Designing a nanobody against a HicB-like antitoxin domain

The target was a bacterial HicB-like antitoxin domain, from a family whose members typically neutralize a partner toxin called HicA. The binder was a nanobody, a single antibody domain that contacts its target mainly through three loops, CDR1, CDR2 and CDR3. No laboratory measurements were made: the structures and the effects on binding described here are all computational predictions. Residues are numbered sequentially along each chain.

Target sequence: MEIDFTTQIWKEGKMYVSYAKELDVSSCGKTIKEAKKNLIEAVECFLETAEEMGTLDQILEEAGFMKKRNVWKSPQVISMEKTRIAIPG

Starting nanobody sequence: QVQLVESGGGLVQAGGSLRLSCAASGSISGIIYMGWYRQAPGKQRELVAAIDSDGNTGYADSVKGRFTISRDNAKNTVYLQMNSLKPGDTAVYYCNLFKRPGGRLILYWGQGTQVTVSS

Computed backbone of the complex, before any changes:
Amino acid sequence: MEIDFTTQIWKEGKMYVSYAKELDVSSCGKTIKEAKKNLIEAVECFLETAEEMGTLDQILEEAGFMKKRNVWKSPQVISMEKTRIAIPG
Amino acid sequence: QVQLVESGGGLVQAGGSLRLSCAASGSISGIIYMGWYRQAPGKQRELVAAIDSDGNTGYADSVKGRFTISRDNAKNTVYLQMNSLKPGDTAVYYCNLFKRPGGRLILYWGQGTQVTVSS
């Protein structure tokens, strides 16, 4: 079974933080590549554990995935933007 | 941060038993799962057993009926009782846990402990 998820990466100090948006899983690394690798590992382990515990379907449904014909579909991401506003003073 | 320390590995004859321990320390609030993976040389790591905060357990088919995971919440320690060991159980066994500080799930690993089952 395969699923997809949205990866966000940002820098905190000298570390890169990675985040699987739909699943609320986070990791980090000294490089972007390491942070992505560690995040994939964490997501894989989390879903494997959830499957063995019998909670995988519940976790995915709560994360917004929809099961259709025995395939899990991730929420559709339409747009990602930075929006600028002024803070009242 | 979380530190995980495994112990109890070693050499055992086929049919024998071992008990692994994994103690968690540091910032340990919010633990969701604790568990064991194993990795033999040249193979992918595989999930062996897991336990949640309510005591529910899950096992890989290859160890079901032979291995038992348990936890002592007061000590933040998870145990793996391994009975009826087979040479195919030979691997480095890694403890892991997932915790959710502030809502984001984070995976932590121990250093691993070697289990060798001789025929």

In the starting model, the nanobody sat across target helix residues from E41 to T55 and the edge of a strand at D24 to S26. From CDR1, Y33 packed against the target's F46, T49 and M53 and hydrogen-bonded to T55. From CDR2, D52 lay against M53. In CDR3, L105 paired backbone to backbone with target residues D24 and S26 while its side chain met V25 and F46; F98 covered C45 and F46, and L107 covered A42 and C45. Framework residues contributed too: R45 formed a salt bridge with the target's E41, Y37 hydrogen-bonded to E48, L47 packed on E52, and W109 contacted E41 and C45. Each variant below was built from the best design so far, the incumbent, and replaced it only if it was predicted to be better.

The first variant combined Y to F at position 33, I to T at position 51 and D to L at position 52. Y33 had both packed and hydrogen-bonded, I51 only grazed the target's M53, and D52 packed on M53. The variant was inferior by the score, and the incumbent stayed. F33 kept F46 and T49 but lost M53 and the bond to T55, while L52 still packed on M53. Losing the tyrosine hydroxyl is a likely contributor, though the three mutations were not separated.

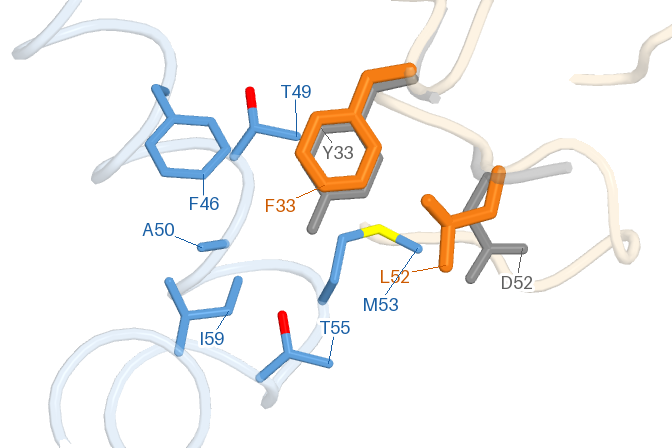
Close-up of Y33F and D52L, old side chains gray and new ones orange, near target residues F46, T49, A50, M53, T55 and I59 in blue. Only one of the repeated predictions is pictured each time, with dashes for its possible hydrogen bonds; the discussion ignores those that don't recur across predictions.

Next came G to R at position 102, R to Y at position 104 and I to Q at position 106, all in CDR3. G102 had no steady target contact, R104 packed on the target's W10, Y19 and S26, and I106 just brushed S26. The predicted effect was negative, so none of the three was kept. Y104 held only Y19, and Q106 still only brushed S26. The reduced packing at position 104 may explain part of the loss.

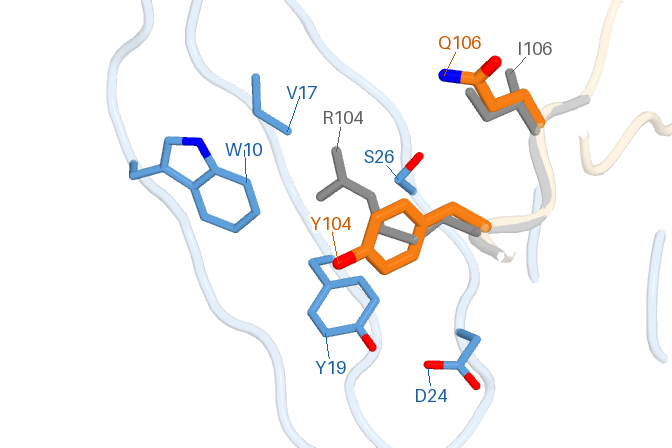
Close-up of R104Y and I106Q with target residues W10, V17, Y19, D24 and S26.

A third variant paired Y to L at position 33 with I to L at position 106. The tyrosine again brought its packing and its bond to T55; I106 had little contact with S26. This was a predicted loss, and the incumbent was retained. L33 still reached F46, T49 and M53, and L106 now packed on S26, so packing alone did not rescue the design. Leucine cannot replace the tyrosine's side-chain hydrogen bond, which is a plausible reason.

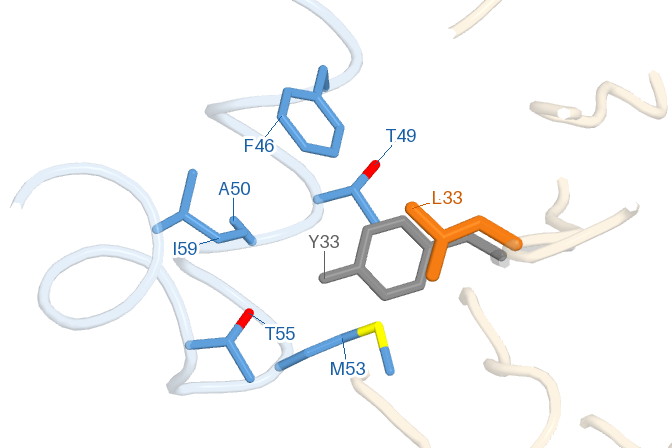
Close-up of Y33L with target residues F46, T49, A50, M53, T55 and I59.

The following variant carried N to I at position 56, G to N at position 58 and L to I at position 107. In CDR2, N56 skimmed the target's M53 and G58 skimmed E52 and M53; L107 packed on A42 and C45. The combination was expected to hurt badly and was dropped. The model gave no reliable placement for it, so its new contacts cannot be described, nor can the loss be assigned to one mutation.

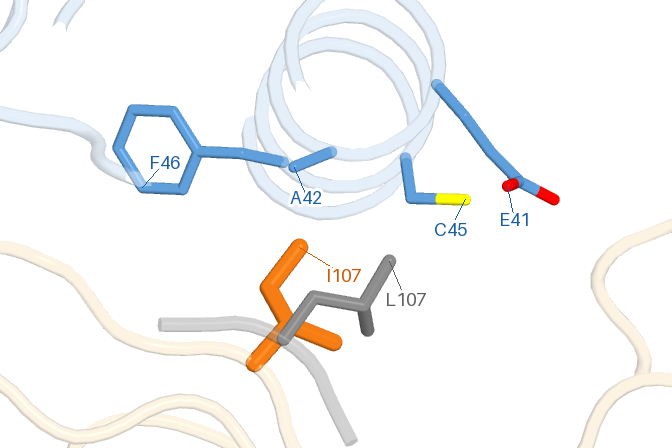
Close-up of L107I with target residues E41, A42, C45 and F46.

Two central CDR3 leucines were then changed together: L to W at position 105 and L to W at position 107. The first packed on the target's V25 and F46 beside its backbone pairing, the second on A42 and C45. By the score the variant was far inferior, and the incumbent remained. Its placement was again unreliable. Tryptophan is much bulkier than leucine, so crowding is a reasonable guess.

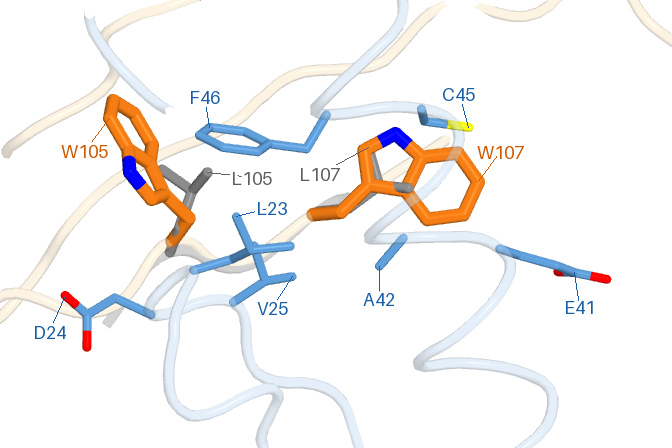
Close-up of L105W and L107W with target residues L23, D24, V25, E41, A42, C45 and F46.

The same two positions were revisited with L to M at position 105 and L to Y at position 107, replacing the same contacts with V25 and F46 and with A42 and C45. A large predicted loss followed, and both leucines stayed. No dependable pose emerged here either. Methionine is close to leucine in size and polarity, so the larger, more polar Y107 is the likelier problem, but the pair was not split.

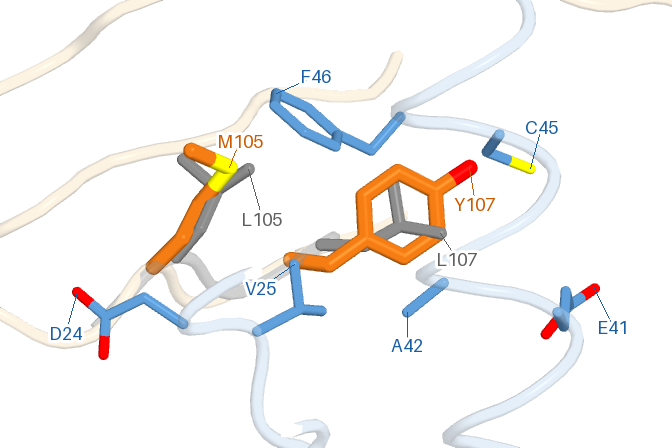
Close-up of L105M and L107Y with target residues D24, V25, E41, A42, C45 and F46.

Another variant joined R to P at position 104 with I to V at position 106. R104 packed on the target's W10, Y19 and S26, and I106 barely met S26. The predicted effect was positive, and the variant became the incumbent, carrying P104 and V106 forward. P104 gave up W10 but packed on Y19, D24 and S26; V106 stayed at the margin of S26. A compact, nonpolar proline may fit closely against this strand, though V106 could have shared in the gain.

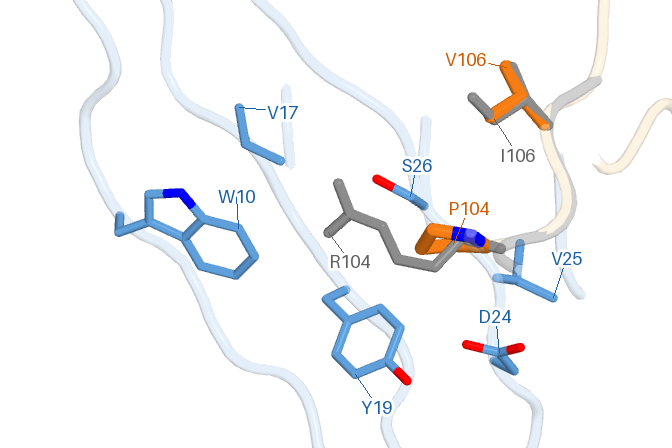
Close-up of R104P and I106V with target residues W10, V17, Y19, D24, V25 and S26.

From this new incumbent, Y to A at position 33, D to K at position 52 and L to T at position 107 were combined. Y33 packed on the target's F46, T49 and M53, D52 on M53, and L107 on A42 and C45. The variant was expected to hurt severely and was not adopted. It had no trustworthy pose. Alanine and threonine offer less nonpolar surface than the residues they replaced, which probably weakened the packing.

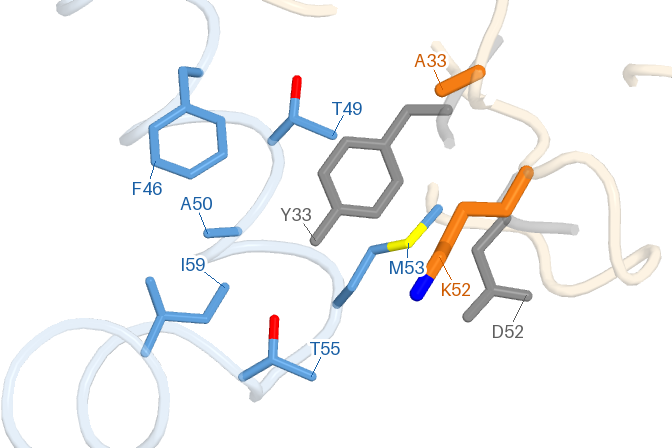
Close-up of Y33A and D52K with target residues F46, T49, A50, M53, T55 and I59.

Then came Y to H at position 59, F to I at position 98 and K to A at position 99. Y59 grazed the target's E52, F98 packed on C45 and F46, and K99 made no steady contact. The result was superior by the score, so H59, I98 and A99 joined the incumbent. The backbone of H59 now hydrogen-bonded to E52, and I98 kept both C45 and F46. A smaller nonpolar side chain evidently sufficed at position 98, but which mutation produced the gain is unknown.

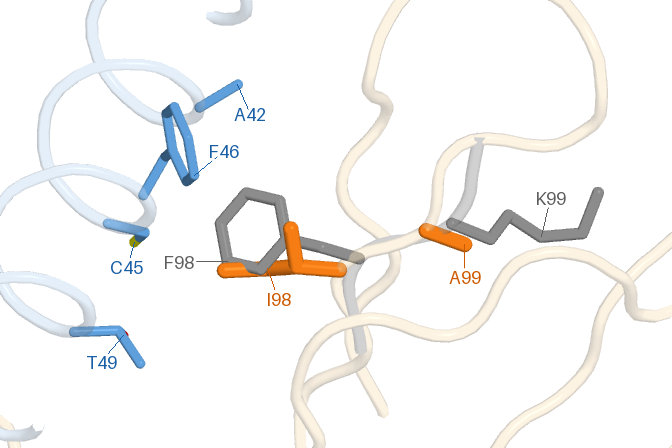
Close-up of F98I and K99A with target residues A42, C45, F46 and T49.

The next variant held Y to V at position 33, G to A at position 103 and L to Y at position 105. Y33 had its usual packing and its bond to T55, G103 lightly touched the target's D24, and L105 combined backbone pairing with packing on V25 and F46. The predicted loss was large, and the incumbent stood. V33 packed only on T49, whereas Y105 preserved all the listed contacts of L105. The smaller side chain at position 33 is therefore a likely contributor.

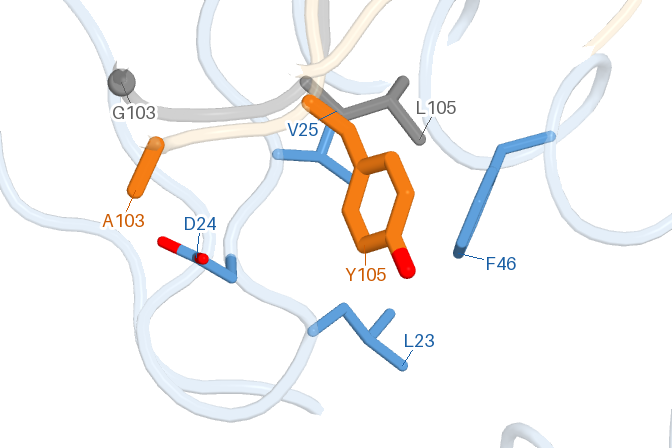
Close-up of L105Y and G103A with target residues L23, D24, V25 and F46.

Y to D at position 33, D to L at position 52 and L to R at position 107 were tried together. They replaced tyrosine's packing and hydrogen bond, D52's contact with the target's M53, and L107's packing on E41, A42 and C45. The predicted effect was strongly negative, and all three were discarded. With no reliable placement, only a cautious reading is possible: charged D33 and R107 were probably poor substitutes for side chains that had packed on nonpolar surface.

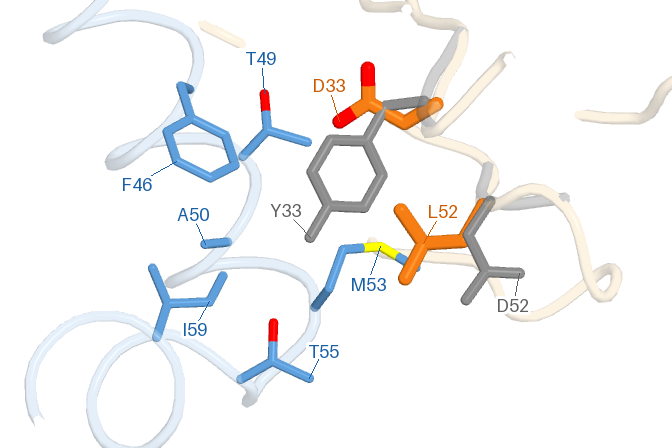
Close-up of Y33D and D52L, the variant laid onto the earlier design's pose, with target residues F46, T49, A50, M53, T55 and I59.

Another set comprised Y to R at position 33, N to G at position 56 and R to Y at position 100. Besides Y33's familiar contacts, N56 grazed the target's M53, and R100 formed a salt bridge with D24. The variant was far inferior by the score, leaving the incumbent in place. R33 packed on F46, T49, A50 and M53 and hydrogen-bonded to T49 and the backbone of F46, so a shortage of contacts there does not explain the result. Y100, however, only grazed D24, and losing that charge pairing may have mattered.

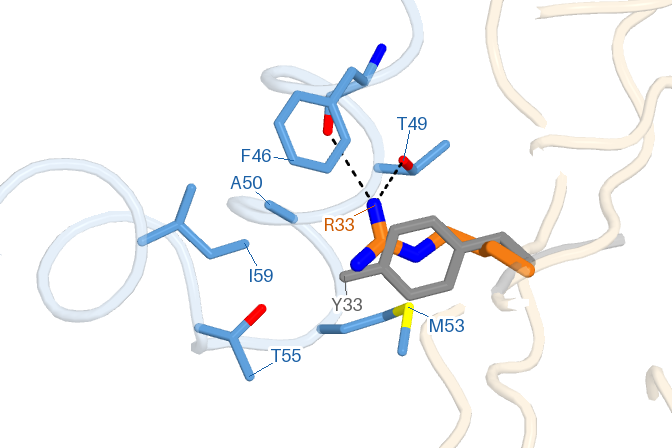
Close-up of Y33R with target residues F46, T49, A50, M53, T55 and I59.

A further variant brought D to N at position 52, N to D at position 56 and P to L at position 104. D52 packed on the target's M53, N56 skimmed it, and P104 packed on Y19, D24, V25 and S26. This was expected to hurt, and P104 stayed. N52 and D56 kept their old contacts, while L104 lost V25. Nearby, R100 exchanged its salt bridge with D24 for a hydrogen bond to that residue's backbone, a change that may have contributed.

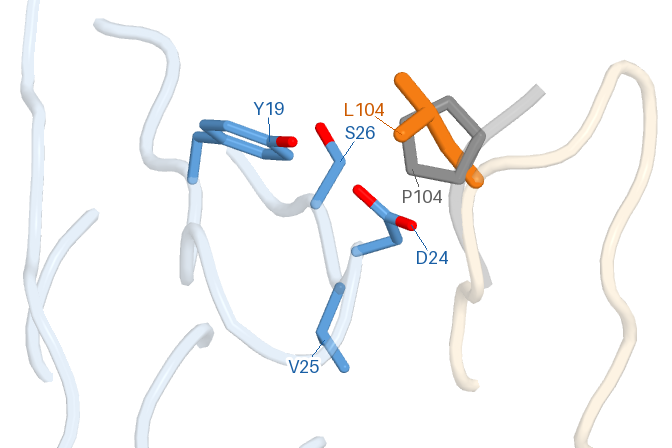
Close-up of P104L with target residues Y19, D24, V25 and S26.

Two glycines were next replaced: G to S at position 30 and G to S at position 102. Neither had a steady target contact. The predicted effect was essentially nil, and the incumbent was kept. Both serines also lacked steady contacts; Y33 gained packing on the target's A50 while P104 lost V25. Small changes away from the target plausibly left binding little altered.

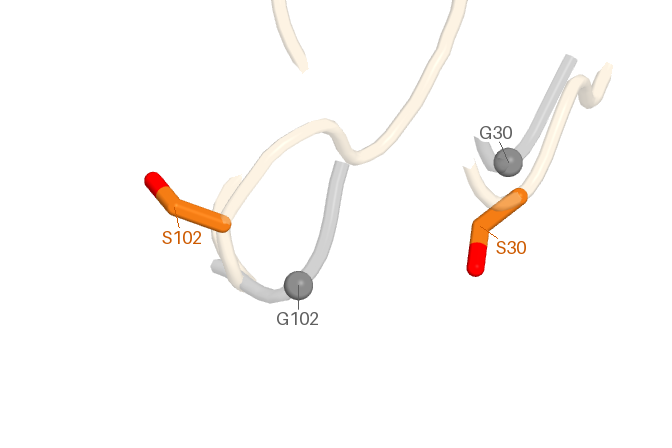
Close-up of G30S and G102S, with no target residue close enough to be drawn.

I to S at position 98, L to S at position 105 and V to H at position 106 were then combined. I98 packed on the target's C45 and F46, L105 on V25 and F46 beside its backbone pairing, and V106 on S26. A large predicted loss resulted, and the incumbent survived. S98 had no steady contact and H106 only brushed S26. S105 retained the backbone pairing and added a side-chain hydrogen bond to D24's backbone, but lost the packing. Small, polar serines probably could not replace the nonpolar contacts.

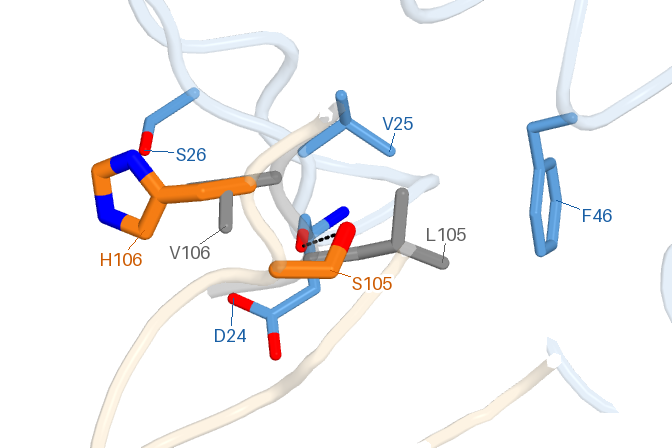
Close-up of L105S and V106H with target residues D24, V25, S26 and F46.

G to S at position 30 returned, now with I to R at position 32 and M to W at position 34. None of the original CDR1 residues had a steady target contact. The variant brought a predicted gain and became the incumbent with all three mutations. R32 grazed the target's F46, T55 and I59, while S30 and W34 still made no steady contact. Y33 gained A50, and Y37 and L47 gained E48, although W109 lost its hydrogen bond to E41. The longer R32 may have helped by reaching the helix, but the contacts do not reveal what W34 contributed.

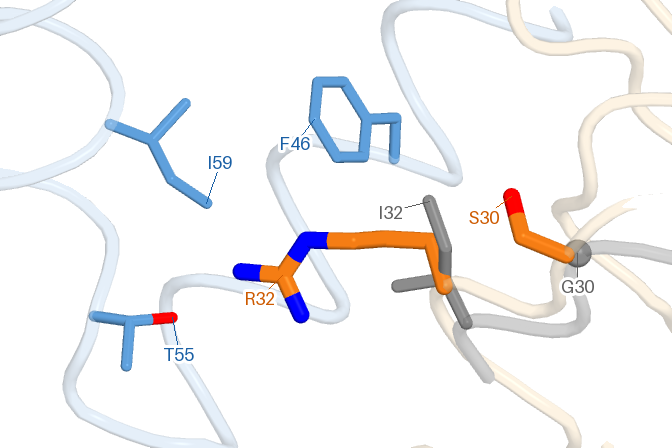
Close-up of I32R and G30S with target residues F46, T55 and I59.

That variant was the overall best, with a large predicted gain over the starting design. It carried S30, R32, W34, H59, I98, A99, P104 and V106.

Final nanobody sequence: QVQLVESGGGLVQAGGSLRLSCAASGSISSIRYWGWYRQAPGKQRELVAAIDSDGNTGHADSVKGRFTISRDNAKNTVYLQMNSLKPGDTAVYYCNLIARPGGPLVLYWGQGTQVTVSS

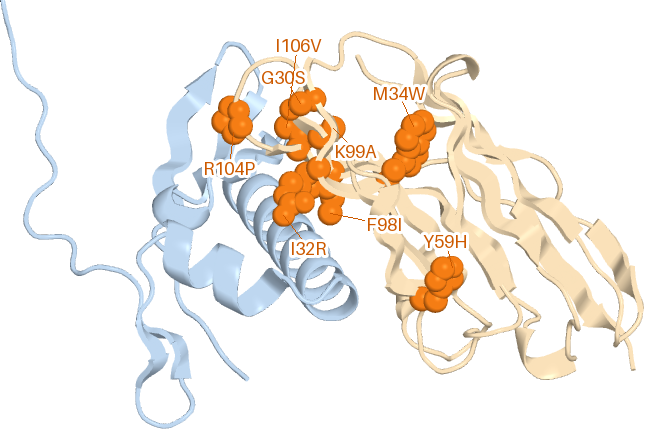
The whole final complex, target pale blue and binder pale orange, with side chains that differ from the start shown as orange spheres.

Taken together, the predictions favor a binder that covers the target's nonpolar helix surface around A42, C45, F46 and M53 while pairing with the strand at D24 to S26. At position 33 they favor tyrosine, which is aromatic and can also hydrogen-bond to T55; F, L, A, V, D and R all appeared in losing variants, though always with other mutations. Leucine is favored at positions 105 and 107, where every replacement tried accompanied a large predicted loss, again never in isolation. Position 98 needs a nonpolar side chain: F and I both served, whereas S appeared in a losing combination. At position 104, compact proline is preferred over the R, Y and L tried there. Keeping R100 opposite D24 is prudent, as is keeping D52, since no variant that changed either was predicted to be better. R45, facing E41, and L47, near E48 and E52, were never mutated, so their importance is inferred from contacts alone. The main things to avoid are small or polar replacements where the binder packs on the nonpolar helix, and bulky ones at positions 105 and 107.